# Tuning a minibinder against a Dabb family protein

The target is a Dabb family protein from Microbacteriaceae, possibly one domain of it: MIVHNIAFKLAETDPRVRAEQTAEFARRIRDLGGKVPGLQSISVGTDVGRIADHYDLVLVSHHDSYEDLEAYQAHPLHVEVIEFGKTIVSARACVDYEVA

The starting design is an 81-residue minibinder: SMSEVERYMRERYPERYRRYRRGARIVRRAARRRGMSEEEIEEYLRETMEDMARYSREDEEFYRRLRRRRRRRRRRREFSQ

This is the structural model for those sequences.
């Protein structure tokens, strides 16, 4: 099983707009749950917002195999979530690790 | 139906329709490896296209709301001068 971890930092400086963008991005990511074969689970956490240099949200997903992770990343619904993310994200950090 | 939602997406959201077609090829291959029947794959891709149509409408609503908020902020700045 592969665990996919990705944290996102948004570009927006207005905190009300940034919070709205974070919530919308999180909603779109969560909506992938149950729609992609081989996607075991997906979760999103938003930062508590107390430290200015923190990233805004983190996604954690579990995939049956690395091949399923690759198919998830190419999936049309995920591609559209990426396209939305491109309009608001300024940085990301990714870790994929295997669990038995 | 697939023909109805496909025509809608092709006509109203051609860039998304094009991205769907690219990704659908990869999804079909992965679904076959997982043992899905051709009938199951077609139903799944139809559901995916319907979700794509929903995403397109949600995007239009989201950006419309953001434009309205930006206009209200500009009016407030004008009154403060």

The binder's second and third helices lie across a mostly helical site. The target offers a largely nonpolar stretch at A74, P76, L77 and V79, a loop carrying K35 and P37, and charged residues including E20, R28, D31, D68 and E80.

Every structure here is computed, as is every judgment of whether a mutation helps, hurts or changes nothing; none of it is measured. Mutations are always in the binder, and each round is compared with the parent sequence, meaning the best design so far.

## Round 1: R34K

According to the prediction, R34K binds worse than the parent sequence. Binder R34, in helix 2, forms salt bridges with target D64 and D68 and rests against P37. Lysine keeps only the D68 bridge. Arginine's broad guanidinium group probably spans these neighbors better than lysine's compact amine, so R34 stays.

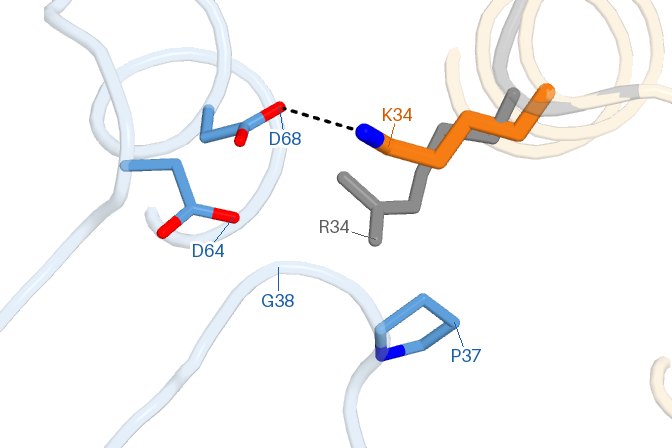
R34K beside target P37, D64 and D68, with the old side chain gray, the new one orange and target residues blue. Dashes in these pictures mark polar contacts in a single prediction; a bond that most other predictions lack is treated as absent in the text.

## Round 2: D51Y/M52E/E58K

If the binder takes on D51Y/M52E/E58K, its engagement will likely be impaired. All three sit in helix 3. Y51 touches target K35 and L77 but gives up aspartate's salt bridge to K35. E52 loses methionine's packing against target P76 and E80 while bringing like charge near E80, and K58 abandons the bridge to target R27. The changes arrive together, so blame cannot be assigned, and none is kept.

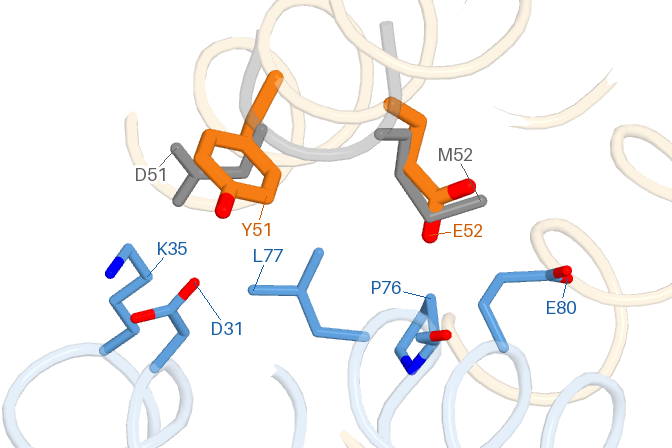
M52E and D51Y near target K35, P76, L77 and E80.

## Round 3: R69K

Compared with the parent sequence, R69K produces about equivalent predicted binding. Binder R69, late in helix 3, pairs with target E20. Lysine preserves that salt bridge and also lies against the glutamate, so either cation seems to fit. The parent sequence stands.

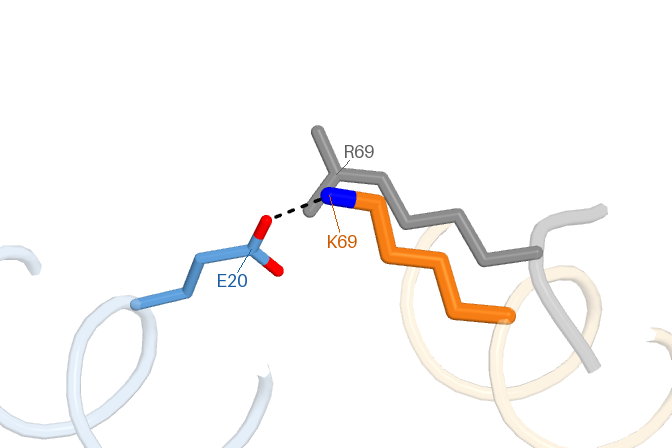
R69K next to target E20.

## Round 4: R16Y/D51W/R73K

For R16Y/D51W/R73K, the computed verdict is an impaired binder. Y16, in helix 2, still touches target E80 but cannot form arginine's salt bridge. W51 contacts target K35 and L77 without aspartate's charge pairing, and K73 switches partners from target D14 to E12. Trading salt bridges for aromatic bulk may be the cost, though nothing is isolated here. The set is dropped.

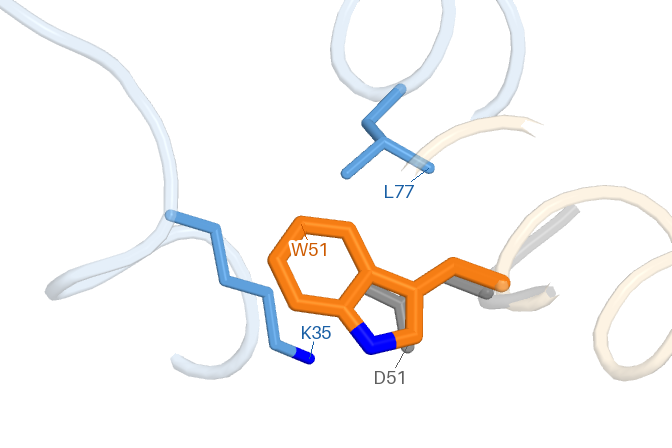
D51W beside target K35 and L77.

## Round 5: A24Y

Our model suggests that A24Y hinders recognition of the target. Binder A24, in helix 2, only grazes target P76, and tyrosine finds no stable partner. Nearby, binder V27 gains contact with P76 while T48 loses it. The ring may disturb the local fit, but the contacts give no clear explanation. Alanine stays.

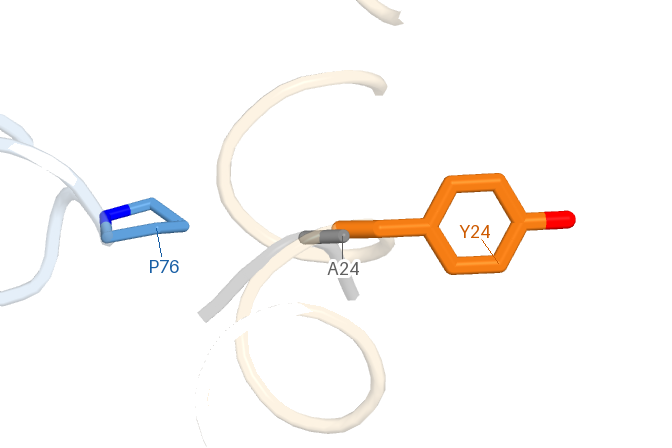
A24Y near target P76.

## Round 6: D51K

D51K is predicted to bind worse than the parent sequence. Lysine still touches target K35 and L77, but puts a positive charge where aspartate paired with K35. Every substitution tried here removes that bridge, and this one shows a penalty without accompanying mutations. An acid seems better suited beside K35, and D51 is retained.

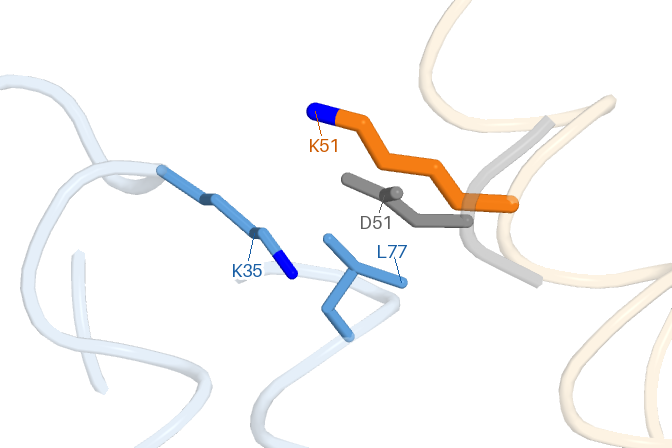
D51K alongside target K35 and L77.

## Round 7: R69N

With R69N, engagement will likely be preserved. Asparagine is short and neutral, so the salt bridge to target E20 disappears and only a glancing contact remains. Together with R69K, this suggests that the bridge contributes little, perhaps because binder R65 also pairs with E20 in the parent sequence. Without a gain, R69 stays.

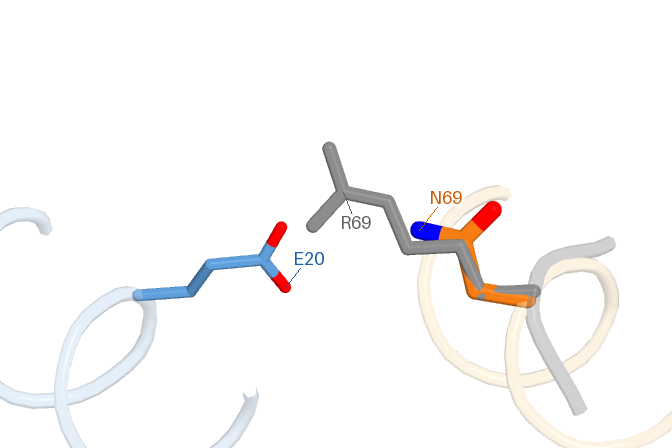
R69N near target E20.

## Round 8: G23L

G23L produces tighter predicted binding than the parent sequence. Glycine, in helix 2, hardly reaches target A74 and P76, whereas leucine settles against P76 and V79. Binder V27 also picks up P76, although T48 loses it and Y44 loses its packing against target H75.

Leucine probably fills an empty space over nonpolar surface, and it generally favors a helix more than glycine does. G23L is carried forward.

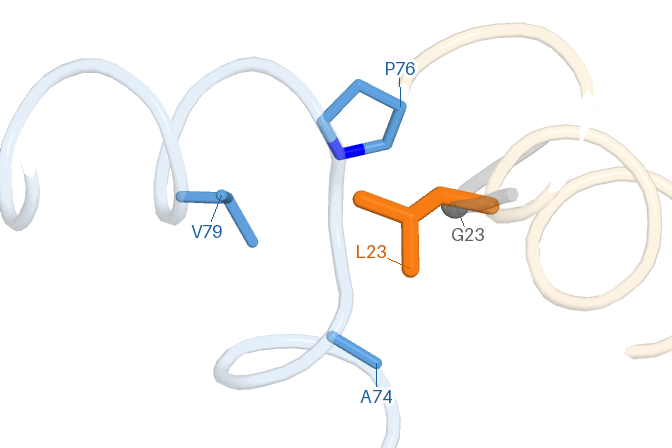
G23L with target A74, P76 and V79.

## Round 9: R19M/R33H/D59A

The computed verdict on R19M/R33H/D59A is a severely impaired binder. In helix 2, M19 keeps contact with target V79 but loses E83 and the salt bridge to E80, while H33 gives up arginine's bridges to target E67 and D68. In helix 3, A59 cannot pair with target R28. Losing charge pairs across so much of the site plausibly explains the drop, but the individual costs are unknown. None is kept.

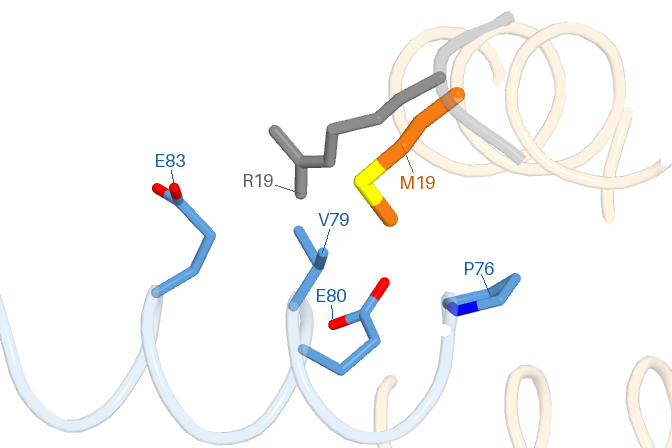
R19M among target P76, V79, E80 and E83.

## Round 10: R16N

The model suggests that R16N greatly hinders recognition. Asparagine still touches target E80, but arginine's salt bridge is gone, with no other contact changes to account for the result. Tyrosine removed the same bridge in round 4. Position 16 therefore appears to need a long, positive side chain, and R16 stays.

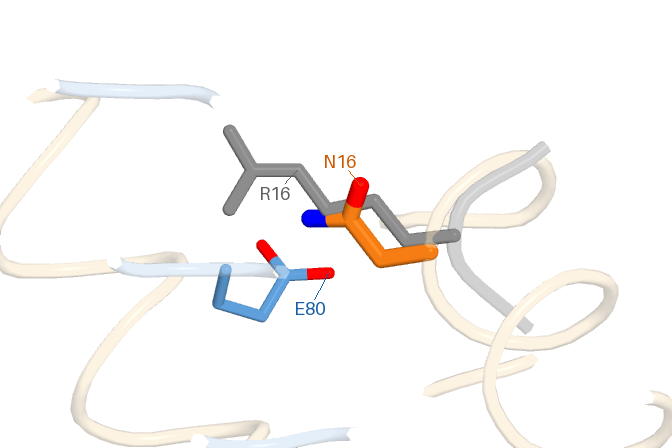
R16N beside target E80.

## Round 11: R19M/R33K/Y55F

According to the prediction, R19M/R33K/Y55F binds far worse than the parent sequence. Beforehand, binder R19 pairs with target E80, R33 pairs with E67 and D68, and Y55 hydrogen-bonds to D31 while lying against L77 and V81. The variant cannot be placed reliably on the target, so its new contacts are unknown. R19M is shared with round 9, which makes it a suspect without proving anything. The set is discarded.

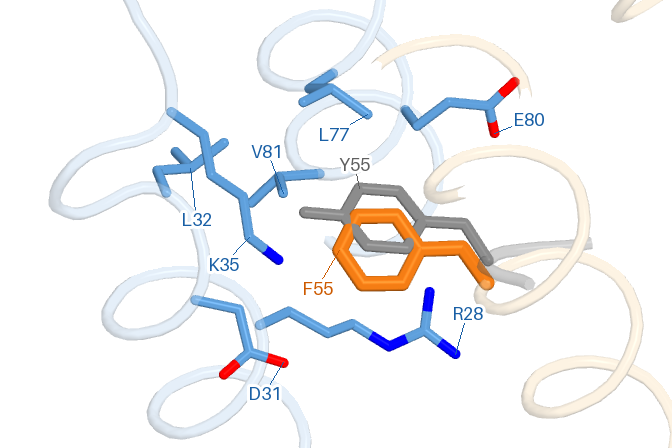
Y55F with target D31, L77, E80 and V81.

## Round 12: M52E

If the binder takes on M52E alone, its engagement will likely be preserved. Glutamate keeps methionine's contacts with target P76, L77 and E80, despite sitting near E80's like charge. Its methylene groups may supply enough packing. This hints that the other mutations caused the loss in round 2, although the parent sequence has since changed. M52E is not adopted.

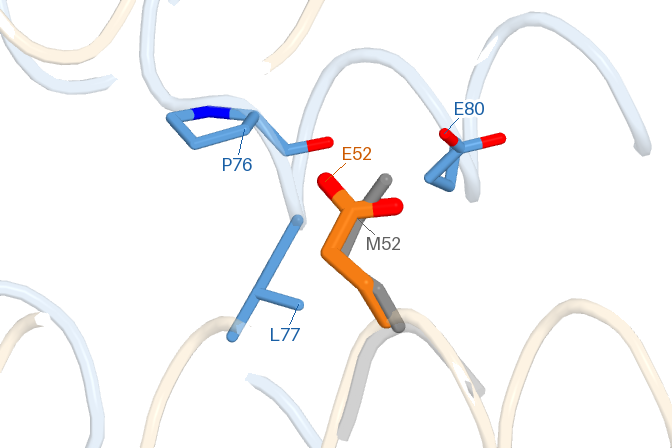
M52E against target P76, L77 and E80.

## Round 13: Y44D/R54E/Y55D

Y44D/R54E/Y55D produces far looser predicted binding than the parent sequence. D44, in helix 3, keeps contact with target P37 but loses tyrosine's hydrogen bonds to H75 and the K35 backbone. E54 forfeits the salt bridge to target D31. D55 loses the hydrogen bond to D31 and most of the ring's packing against target L77 and V81.

Binder D51 and M52 lose contacts too, suggesting that this stretch of helix is unsettled. The parent sequence is unchanged.

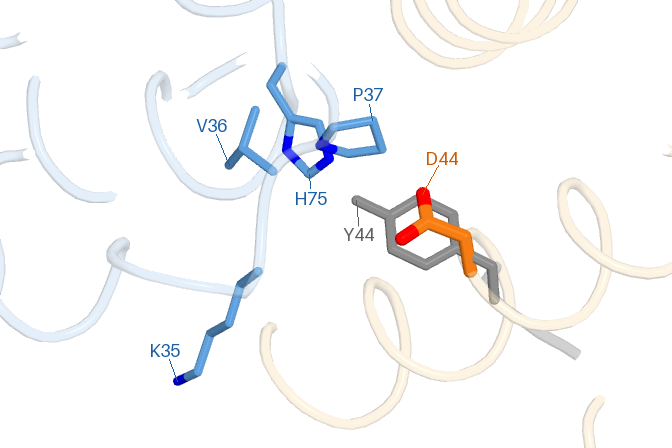
Y44D near target K35, P37 and H75.

## Round 14: D59S

For D59S, the predicted verdict is a roughly equivalent binder. Serine replaces the salt bridge to target R28 with a hydrogen bond to the same residue. A small polar partner appears sufficient, so a formal charge may be optional here. D59 remains.

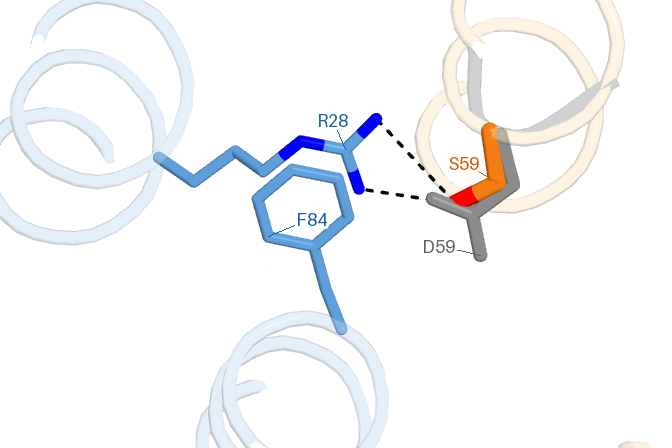
D59S near target R28 and F84.

## Round 15: A30Y

Our model suggests that A30Y enhances recognition. Alanine, in helix 2, scarcely contacts target A71. Tyrosine reaches across target P37, G38 and A71 and hydrogen-bonds to D68. In exchange, binder R33 loses its bridge to D68 and R34 its contact with P37.

The ring seems to cover underused surface while its hydroxyl finds a polar partner. The same substitution at position 24 found no such seat. A30Y joins G23L in the parent sequence.

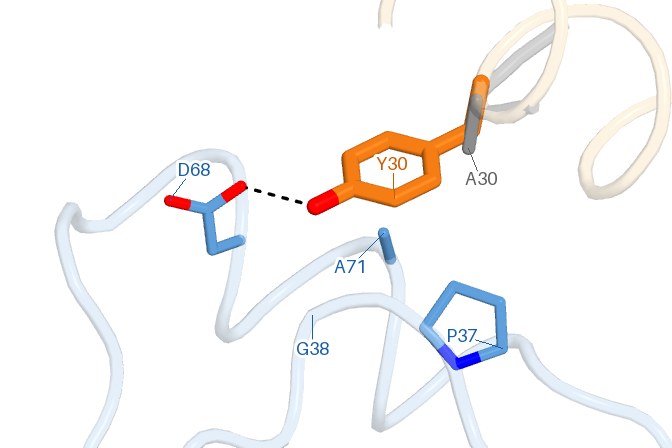
A30Y against target P37, G38, D68 and A71.

## Round 16: Y44D/M52L/L66M

Y44D/M52L/L66M is predicted to bind better than the parent sequence. D44 gives up tyrosine's contacts with target K35, P37 and H75. L52 preserves the packing against target P76, L77 and E80. Farther along helix 3, M66 meets target E20, whereas leucine only brushed V17 and Q21. Binder T48 gains contact with target H75 and P76, and Y55 loses its hydrogen bond to D31.

Closer packing may explain the gain, but no single mutation can take credit. Y44 is evidently dispensable in this background, which points toward R54E or Y55D as the trouble in round 13. All three mutations are carried forward.

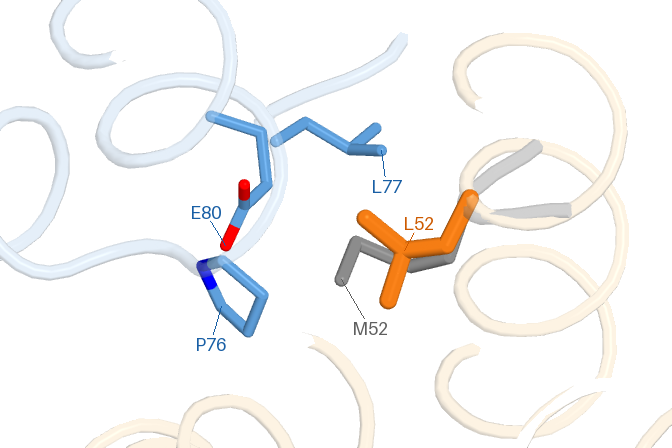
M52L against target P76, L77 and E80.

## Round 17: D59Y

With D59Y, engagement will likely be impaired. Tyrosine leaves target R28 and lies against F84 instead. Binder Y55 regains its hydrogen bond to target D31, but L52 loses its packing against P76 and L77. Since serine was tolerated, lost charge alone is an unlikely explanation. Abandoning R28 or shifting the helix with a bulky ring fits better. D59 stays.

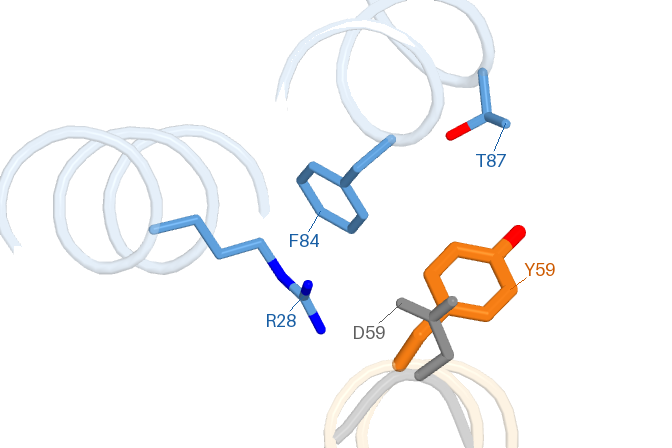
D59Y with target R28, F84 and T87.

## The final design

The best design comes from round 16 and carries G23L/A30Y/Y44D/M52L/L66M. It is predicted to bind far better than the starting design, with a confidently modelled interface.

Its sequence is: SMSEVERYMRERYPERYRRYRRLARIVRRYARRRGMSEEEIEEDLRETMEDLARYSREDEEFYRRMRRRRRRRRRRREFSQ

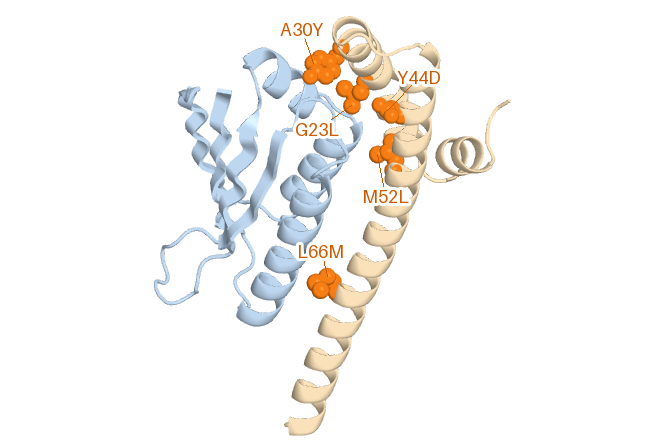
The final complex, with the target pale blue, the binder pale orange and side chains that differ from the start as orange spheres.

## What this target wants from a binder

The predictions favor good coverage of the surface around target P76, L77 and V79. Leucine at binder position 23 has the clearest support, with Y20, V27, T48, L52 and Y55 completing the packing. At position 30, they favor a tyrosine that covers target P37, G38 and A71 and hydrogen-bonds to D68.

Among charged positions, the predictions most strongly favor binder R16 opposite target E80. Binder R19 shares that partner and looks worth keeping, though it was never changed alone. Arginine is preferred to lysine at 34, near target D68. Aspartate is preferred at 51, even though its bridge to target K35 is absent from the final model. Position 59 accepts a small polar partner for target R28, while 69 tolerates lysine or asparagine.

The predictions argue against tyrosine at binder positions 24 or 59, lysine at 51, removing the charge at 16, and making 54 and 55 acidic together. Added bulk appears to pay where it finds open target surface without displacing the packing around P76 and L77.